What a KTSC domain asks of an antibody: questions and answers

The starting design is an antibody Fv, a VH and VL pair, posed against a KTSC domain-containing protein from an archaeon.

Target sequence: MAKVKMVSVESSNIEAVGYDEQKEELFIEFKNKGENTTYKYRGVPSKKYDSMVKADSVGRFFHKHIRGLYTFKKLRNE

Starting design: VH: EVQLVESGGGLVQPGGSLRLSCAASGFTYNYLDAHWVRQAPGKGLEWVAYILKDESLIYYADSVKGRFTISADTSKNTAYLQMNSLRAEDTAVYYCARDFEPDEDDDRYKSYWGQGTLVTVSS VL: DIQMTQSPSSLSASVGDRVTITCRASQSIDNPVAWYQQKPGKAPKLLIYSFSSLASGVPSRFSGSRSGTDFTLTISSLQPEDFATYYCQQKGLFSGLTFGQGTKVEIK

Modelled complex:
């Protein structure tokens, strides 16, 4: 479970996002058939998070600018 | 048990059409996306098209734009490549692929590729 | 589209050698760069994503690095199973998702 404030977004596949400015960690909660799954992405600059939350589509932003660019960890037991 | 299986390749005359399919199974997350990548005999890899239907992302290589159409049917977990106005230089093995899939065991990405389907464009 | 120029086109090396393959982007970009291995008659296999991150199941003798527009794949100690062709790819959706031309590695 992310220990940051998660902000709900409107997306077909993303439930919420959050950011830890001190650690530069981005948290994305993805919608699943069962329990949602949260991923932590490392080394994400705060400017990138600011752009993501201002984007027309957070889902498209993820696929264009986050997926495949940062290392990550799948979080369990949220 | 993750699998991608291409089908629909064959021999066709210049100017003809073919429709390729890429059936996906064993994937469990919500996104359905697919790349098509081709490889002419004895040549390197060439990216052709990408679809992520849920986010309305569709992109084509310049070499196929206007002639090829990528689509997907989420109820069948299948992506398609409609190839029209085929030319000899479109002769290749066509792979479908999914990139940047999280692996359950080690917090790293994996990619999945099908076996390829051969398209031959010849008189 | 961004072009990826890969060098060398082929090389021969012995088991145990350090092998370096270079890919240069035609312009400065912030798109991810990936590396793939392809053996004859097989589909490509992802080795490296995001410049330097190992894909799942890839041995640690493979590494990737970036310096400006130059991207490098290194095999620290070549093994017999590393005979293959290697490709770089830039992963920019707006930039053509472009592959390099490939490097064939032959083991002496």
């Amino acid at each position: 479970m992310a220990k940051v404030k998660m902000v709900s977004v409107e997306s077909s596949n993303i439930e919420a996002v959050g950011y830890d400015e001190q650690k530069e960690e981005l948290f994305i909660e993805f919608k699943n058939k069962g329990e949602n799954t949260t991923y932590k992405y490392r080394g994400v600059p705060s400017k990138k998070y600011d752009s993501m939350v201002k984007a027309d589509s957070v889902g498209r932003f993820f696929h264009k600018h986050i997926r495949g660019l940062y290392t990550f960890k799948k979080l369990r037991n949220e | 048990e993750v699998q991608l299986v291409e089908s629909g390749g064959g021999l066709v005359q210049p100017g003809g059409s073919l429709r390729l399919s890429c059936a996906a199974s064993g994937f469990t997350y919500n996104y359905l996306d697919a790349h098509w990548v081709r490889q002419a005999p004895g040549k390197g890899l060439e990216w052709v098209a990408y679809i992520l239907k849920d986010e309305s992302l569709i992109y084509y290589a310049d070499s196929v734009k206007g002639r090829f159409t990528i689509s997907a049917d989420t109820s069948k977990n299948t992506a398609y490549l409609q190839m029209n106005s085929l030319r000899a230089e479109d002769t290749a093995v066509y792979y479908c692929a999914r990139d940047f899939e999280p692996d359950e065991d080690d917090d790293r990405y994996k990619s999945y590729w099908g076996q390829g389907t051969l398209v031959t464009v010849s008189s | 589209d961004i072009q990826m120029t890969q060098s060398p086109s082929s090389l021969s090396a012995s088991v145990g050698d350090r092998v370096t393959i270079t890919c240069r982007a035609s312009q400065s970009i912030d798109n991810p760069v990936a590396w793939y291995q392809q053996k004859p008659g097989k589909a490509p296999k992802l080795l490296i994503y995001s410049f330097s991150s190992l894909a799942s199941g890839v041995p640690s003798r493979f590494s990737g690095s970036r310096s400006g527009t130059d991207f490098t794949l290194t095999i620290s100690s070549l093994q017999p199973e590393d005979f293959a062709t290697y490709y770089c790819q830039q992963k920019g959706l707006f930039s053509g998702l472009t592959f390099g031309q490939g490097t064939k590695v032959e083991i002496k």

The target and the binder's heavy (H:) and light (L:) chains are each numbered sequentially as shown. Every pose and every effect described here is computed by a structure prediction model, and no experiment has confirmed any of it.

In the starting pose, the heavy chain does most of the work. In CDR-H1, H:N30 hydrogen-bonds the backbone of target K31, H:Y31 rests on N13, F30 and H63, and H:D33 forms a salt bridge with R67. In CDR-H2, H:E55 bonds S57 and covers G59 and R60, while H:L52 and H:L57 lie against H63 and R60. In CDR-H3, H:F100 covers R67 and G68, H:E101 pairs with R67, H:E104 pairs with K74, H:P102 touches Y39 and F72, and H:Y109 sits on G68 and F72. The light chain adds L:P32 and L:S50 near G68 and L69, and L:F94 on K64. This is the first baseline.

What does the first candidate, H:F100N + L:Y49R, do by changing the tip of CDR-H3 and a light-chain framework residue?

Prediction: this candidate is predicted to bind much more weakly, so the baseline stays. H:F100 covers target R67 and G68, while L:Y49 only grazes G68 and F72. The model finds no dependable pose for the pair, so the new contacts cannot be read. Losing the aromatic surface of H:F100 may contribute, but the two swaps are not separated.

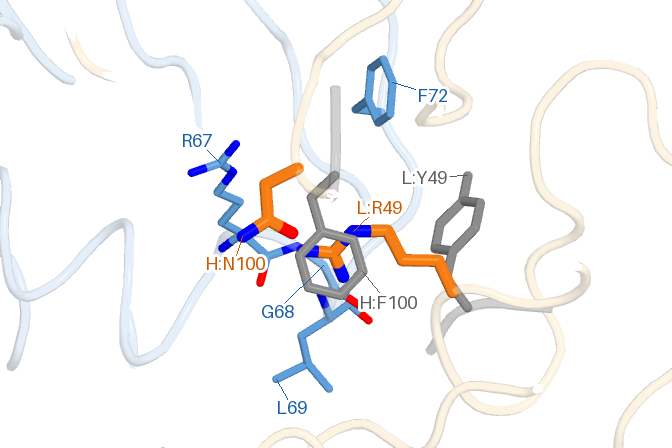
Close-up of H:F100N and L:Y49R laid onto the earlier design's pose, with target R67, G68, L69 and F72; the old side chain is gray, the new one orange and the target's residues blue. Each close-up shows one of several predicted models, with close polar atoms joined by dashes; the text goes by what most predictions agree on, which may be fewer bonds.

What if four heavy-chain swaps arrive together, H:T28D + H:Y31V + H:D33T in CDR-H1 and H:L57T in CDR-H2?

Prediction: the set is computed to be strongly unfavorable, and the baseline is kept. The pose itself shifts. H:V31 loses the contacts H:Y31 makes with target N13, F30 and H63, and H:T33 touches G68 instead of pairing with R67. H:T57 gives up R60 but hydrogen-bonds the backbone of H63; residue 28 has no steady contact either way. Threonine carries no charge to offer R67, a likely part of the cost.

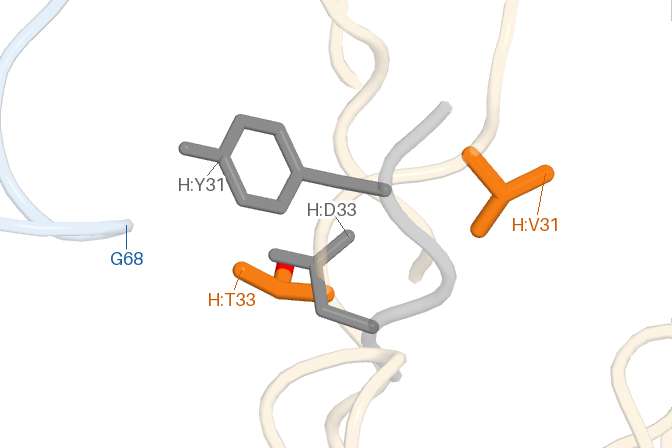
Close-up of H:Y31V and H:D33T, the old binder laid onto the new pose, with target G68.

What does H:R108S, a single swap late in CDR-H3, do on its own?

Prediction: predicted binding is greatly reduced, and the baseline does not change. Both arginine and serine only brush target F72, and the one listed loss is elsewhere, where H:Y31 no longer rests on F30. These contacts do not explain so large a drop.

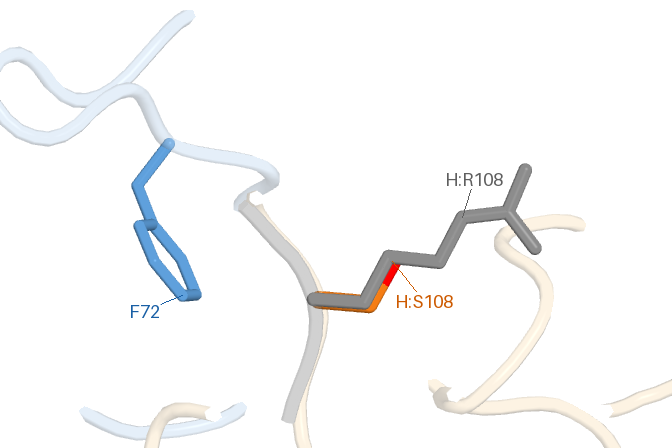
Close-up of H:R108S with target F72.

And if the same position becomes aromatic while the light chain also changes, as in H:R108Y + L:Y49N?

Prediction: this pair is expected to hurt badly, and the baseline stands. Both original residues make only slight contact with the target, H:R108 with F72 and L:Y49 with G68 and F72. The candidate's pose is too uncertain to show what replaces them, so the cause remains open.

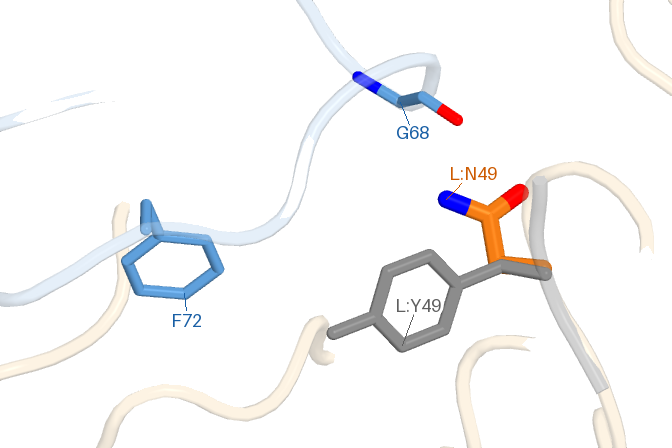
Close-up of L:Y49N laid onto the earlier design's pose, with target G68 and F72.

Can larger aromatics help, in the candidate H:T28W + H:F100W + L:Y49K + L:S50T?

Prediction: no, it is predicted to bind far more weakly, and the baseline is unchanged. H:F100 lies on target R67 and G68, and L:S50 touches L69 and hydrogen-bonds its backbone; H:T28 has no steady contact. No reliable pose emerges for the new set. Tryptophan is bulkier than phenylalanine and may crowd the site, though four swaps together cannot prove it.

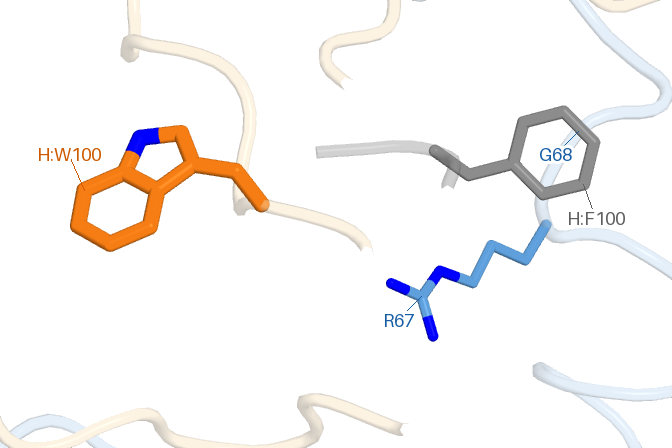
Close-up of H:F100W laid onto the earlier design's pose, with target R67 and G68.

What follows from H:Y29F + H:Y109G, one swap in CDR-H1 and one in CDR-H3?

Prediction: the pair is computed to be highly unfavorable, leaving the baseline in place. H:Y29 merely grazes target R67, but H:Y109 covers G68 and F72 and hydrogen-bonds the backbone of G68. Glycine has no side chain to do either job, which is a plausible reason, although the model gives no trustworthy pose and the swaps are not tested apart.

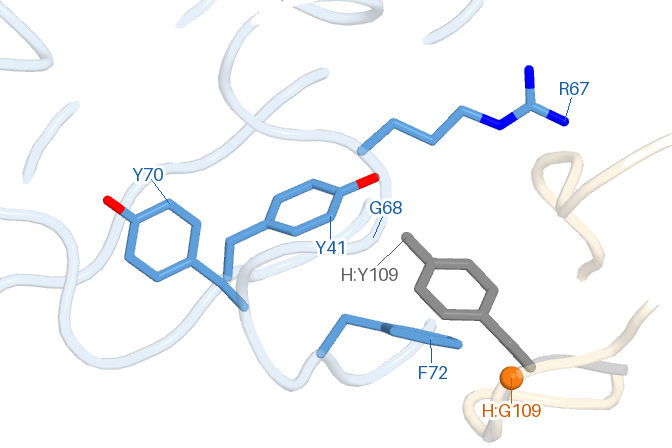
Close-up of H:Y109G laid onto the earlier design's pose, with target Y41, R67, G68, Y70 and F72.

How does CDR-H1 take two larger rings, H:N30H + H:D33W?

Prediction: predicted binding is sharply reduced, so neither swap is carried forward. H:H30 rests on target K33 where H:N30 hydrogen-bonds the backbone of K31. H:W33 lies on R67, but the salt bridge from H:D33 is gone, as are the one from H:E101 to R67 and the contact of H:Y31 with F30. Lost charge pairing at R67 probably matters here.

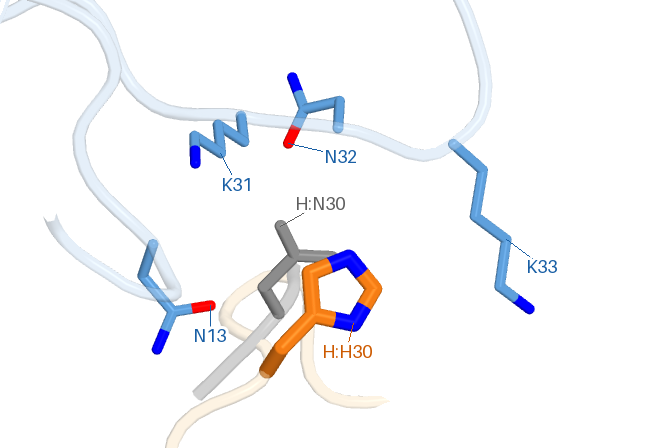
Close-up of H:N30H with target N13, K31, N32 and K33.

What if H:E55Q + H:D99Y removes two acids, one in CDR-H2 and one in CDR-H3?

Prediction: this candidate is expected to hurt severely, and the baseline holds. H:E55 bonds target S57 and covers G59 and R60, while H:D99 contributes a backbone hydrogen bond to R67. The replacements yield no settled pose. Both swaps remove negative charge near arginines, a reasonable suspect, but the pair does not say which matters more.

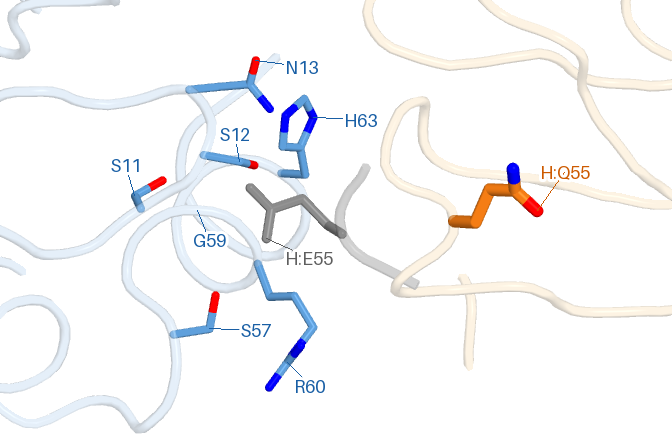
Close-up of H:E55Q laid onto the earlier design's pose, with target S11, S12, N13, S57, G59, R60 and H63.

Does H:Y109V, alone in CDR-H3, keep enough of the tyrosine's role?

Prediction: it is predicted to bind much more weakly, and the baseline remains. This swap stands alone, so the loss belongs to position 109. H:Y109 touches target G68 and F72 and hydrogen-bonds the backbone of G68. Valine is smaller and has no hydroxyl, so it likely cannot replace both contacts, though its own pose is unclear.

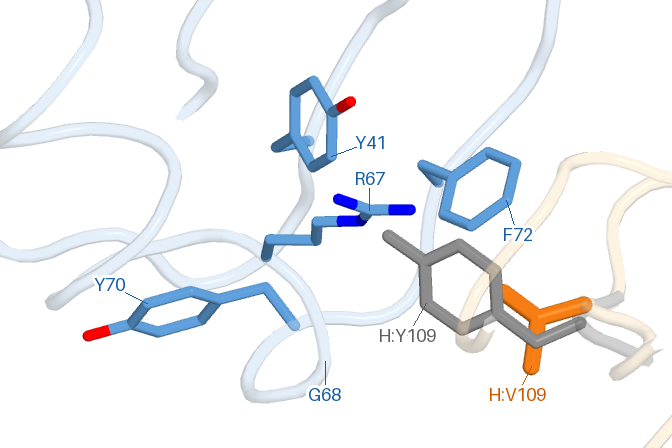
Close-up of H:Y109V with target Y41, R67, G68, Y70 and F72.

What does H:Y29R do, as a lone swap in CDR-H1?

Prediction: this swap is computed to be favorable, and the candidate becomes the new baseline. H:Y29 barely reaches target R67, whereas H:R29 lies on F30 and Y39. Nearby, the backbones of H:F27 and H:T28 gain hydrogen bonds to K33, and H:N30 now rests on K31; H:Y31 loses F30. Arginine's long side chain probably suits these two aromatic residues.

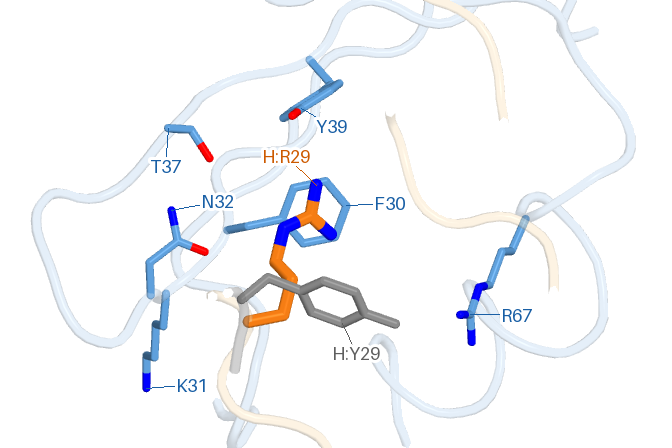
Close-up of H:Y29R with target F30, K31, N32, T37, Y39 and R67.

With H:R29 in the baseline, what does the neighboring swap H:N30S change?

Prediction: predicted binding is essentially unchanged, so the baseline stays as it is. H:N30 now touches target K31 and N32 and hydrogen-bonds the backbone of K33. H:S30 instead bonds the backbones of S12 and K31, while H:F27 loses its bond to K33. Both side chains are small and polar, and the exchange of contacts seems to balance.

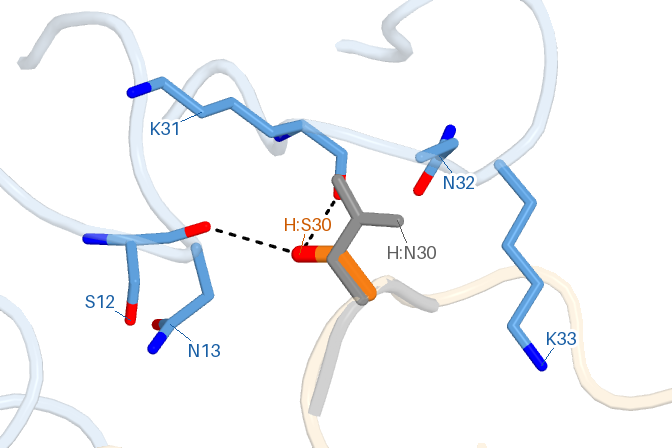
Close-up of H:N30S with target S12, N13, K31, N32 and K33.

What if four contact positions turn toward greasy side chains, H:N30L + H:L57F + H:F100M + H:Y109F?

Prediction: the set is predicted to bind much more weakly, and the baseline is retained. H:L30 touches target K31, N32 and K33 but cannot hydrogen-bond through its side chain. H:F57 barely reaches R60, where H:L57 covers R60 and K64. H:M100 keeps G68 but not its packing on R67, and H:F109 keeps G68 and F72 without the tyrosine's hydrogen bond. Lost polar contacts may weigh in, but no single swap can be blamed.

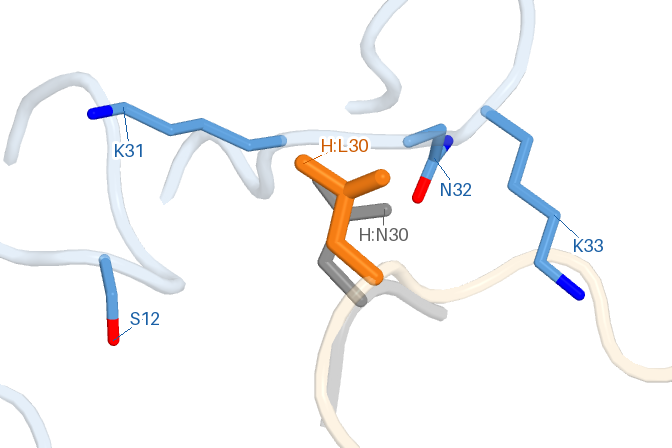
Close-up of H:N30L with target S12, K31, N32 and K33.

What does the mixed candidate H:T28Q + H:E104P + H:R108S + L:S50G do across three loops?

Prediction: together these swaps are expected to help, and all four enter the baseline. H:Q28 keeps the backbone bond to target K33. H:P104 gives up the salt bridge with K74, yet the backbones of H:D103 and H:D106 now bond K74. L:G50 makes a backbone-to-backbone bond with G68, and L:F51 covers L69. H:D107 loses F72 and L:F94 loses K64. H:R108S fares badly alone on the first baseline, so its effect may depend on its surroundings; the credit stays with the set.

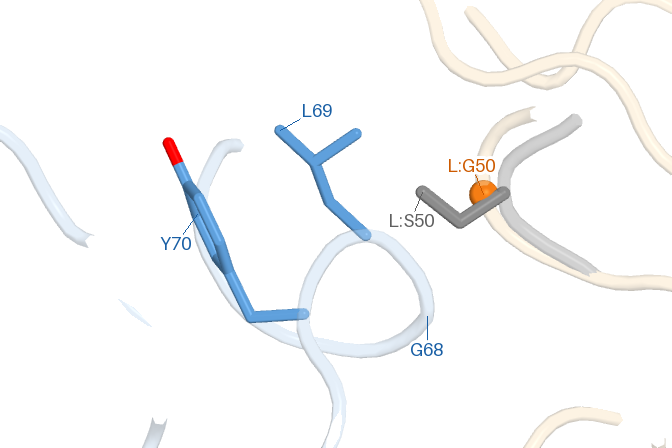
Close-up of L:S50G with target G68, L69 and Y70.

What happens when CDR-H3 takes H:D99Q + H:P102L?

Prediction: predicted binding falls steeply, and the baseline is kept. H:D99 supplies a backbone hydrogen bond to target R67, and H:P102 rests on Y39 and F72. No dependable pose appears for the replacements. Leucine is more flexible than proline, which might unsettle the loop, but the pair leaves this unresolved.

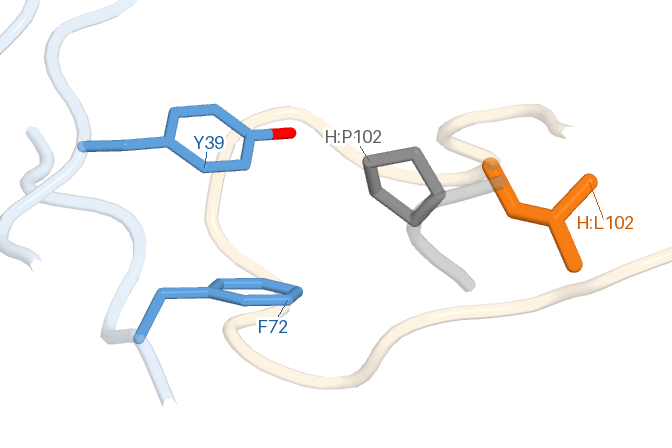
Close-up of H:P102L laid onto the earlier design's pose, with target Y39 and F72.

What if H:E55T + H:F100W + H:E101Q + L:Y49L alters all these contact points at once?

Prediction: the combination is computed to be very unfavorable, so the baseline is untouched. H:E55 bonds target N13 and S57 and covers G59 and R60, H:E101 pairs with R67, H:F100 covers R67 and G68, and L:Y49 now rests on G68. The new pose is not reliable. Two acids disappear beside arginines, a likely but unisolated cost.

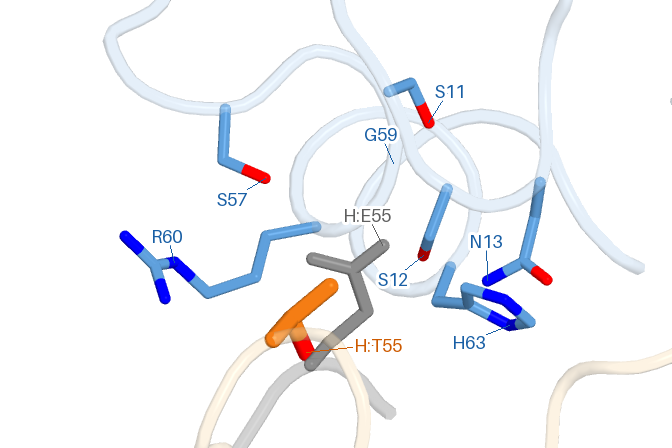
Close-up of H:E55T with target S11, S12, N13, S57, G59, R60 and H63.

How does the light-chain pair L:Y49T + L:F94R behave?

Prediction: it is predicted to bind more weakly, though not drastically, and the baseline stays. L:T49 hydrogen-bonds the backbone of target G68 in place of the tyrosine's packing. L:F94 has no steady contact, whereas L:R94 sits close to K64, and like charges repel. H:R29 regains Y39, but the backbone bonds from H:D103 and H:D106 to K74 vanish.

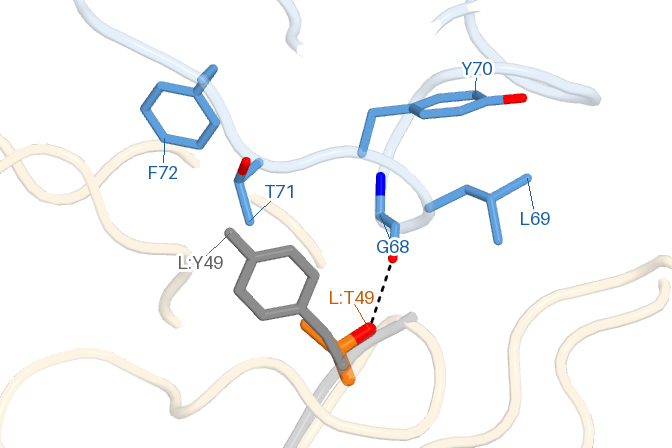
Close-up of L:Y49T with target G68, L69, Y70, T71 and F72.

And what does H:L32F + H:F100M do, pairing a CDR-H1 swap with one at the CDR-H3 tip?

Prediction: the pair is expected to help, and both swaps join the baseline. Position 32 has no steady target contact before or after. H:M100 keeps the same listed contacts as H:F100, a backbone bond to target R67 and packing on R67 and G68. The contacts therefore do not explain the gain, nor show which swap brings it.

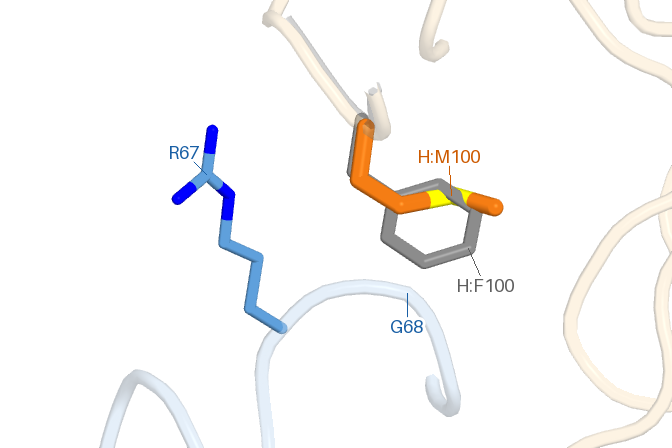
Close-up of H:F100M with target R67 and G68.

Which design ends as the overall best? It is this last baseline, carrying H:T28Q, H:Y29R, H:L32F, H:F100M, H:E104P, H:R108S and L:S50G, and it is predicted to bind much more tightly than the start.

Final design: VH: EVQLVESGGGLVQPGGSLRLSCAASGFQRNYFDAHWVRQAPGKGLEWVAYILKDESLIYYADSVKGRFTISADTSKNTAYLQMNSLRAEDTAVYYCARDMEPDPDDDSYKSYWGQGTLVTVSS VL: DIQMTQSPSSLSASVGDRVTITCRASQSIDNPVAWYQQKPGKAPKLLIYGFSSLASGVPSRFSGSRSGTDFTLTISSLQPEDFATYYCQQKGLFSGLTFGQGTKVEIK

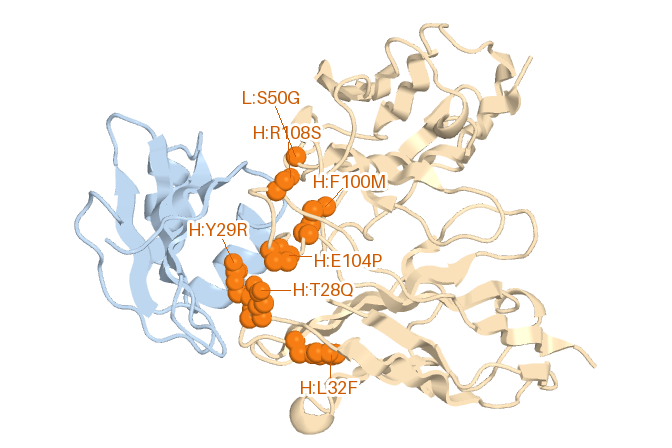
The whole final complex, with the target pale blue, the binder pale orange and the side chains that differ from the start as orange spheres.

What, then, does this target want from a binder? The predictions favor acids facing its basic patch: H:D33 and H:E101 at R67, and H:E55 at S57 and R60. Every candidate that replaces one of them fares much worse, though always alongside other swaps. They clearly favor tyrosine at H:109, where valine alone is costly, and arginine at H:29, against F30 and Y39. At H:30, a small polar residue suffices, since serine matches asparagine. Near K74, backbone bonds from H:D103 and H:D106 accompany an improved set even without the H:E104 salt bridge. At H:100, methionine appears in one better and one much worse set, so it is tolerated rather than proven, while asparagine and tryptophan appear only in failing sets. Glycine at L:50 is likewise supported only as part of a set. The predictions advise against stripping acids from around R67 and R60, shrinking H:Y109, or placing a positive charge beside K64.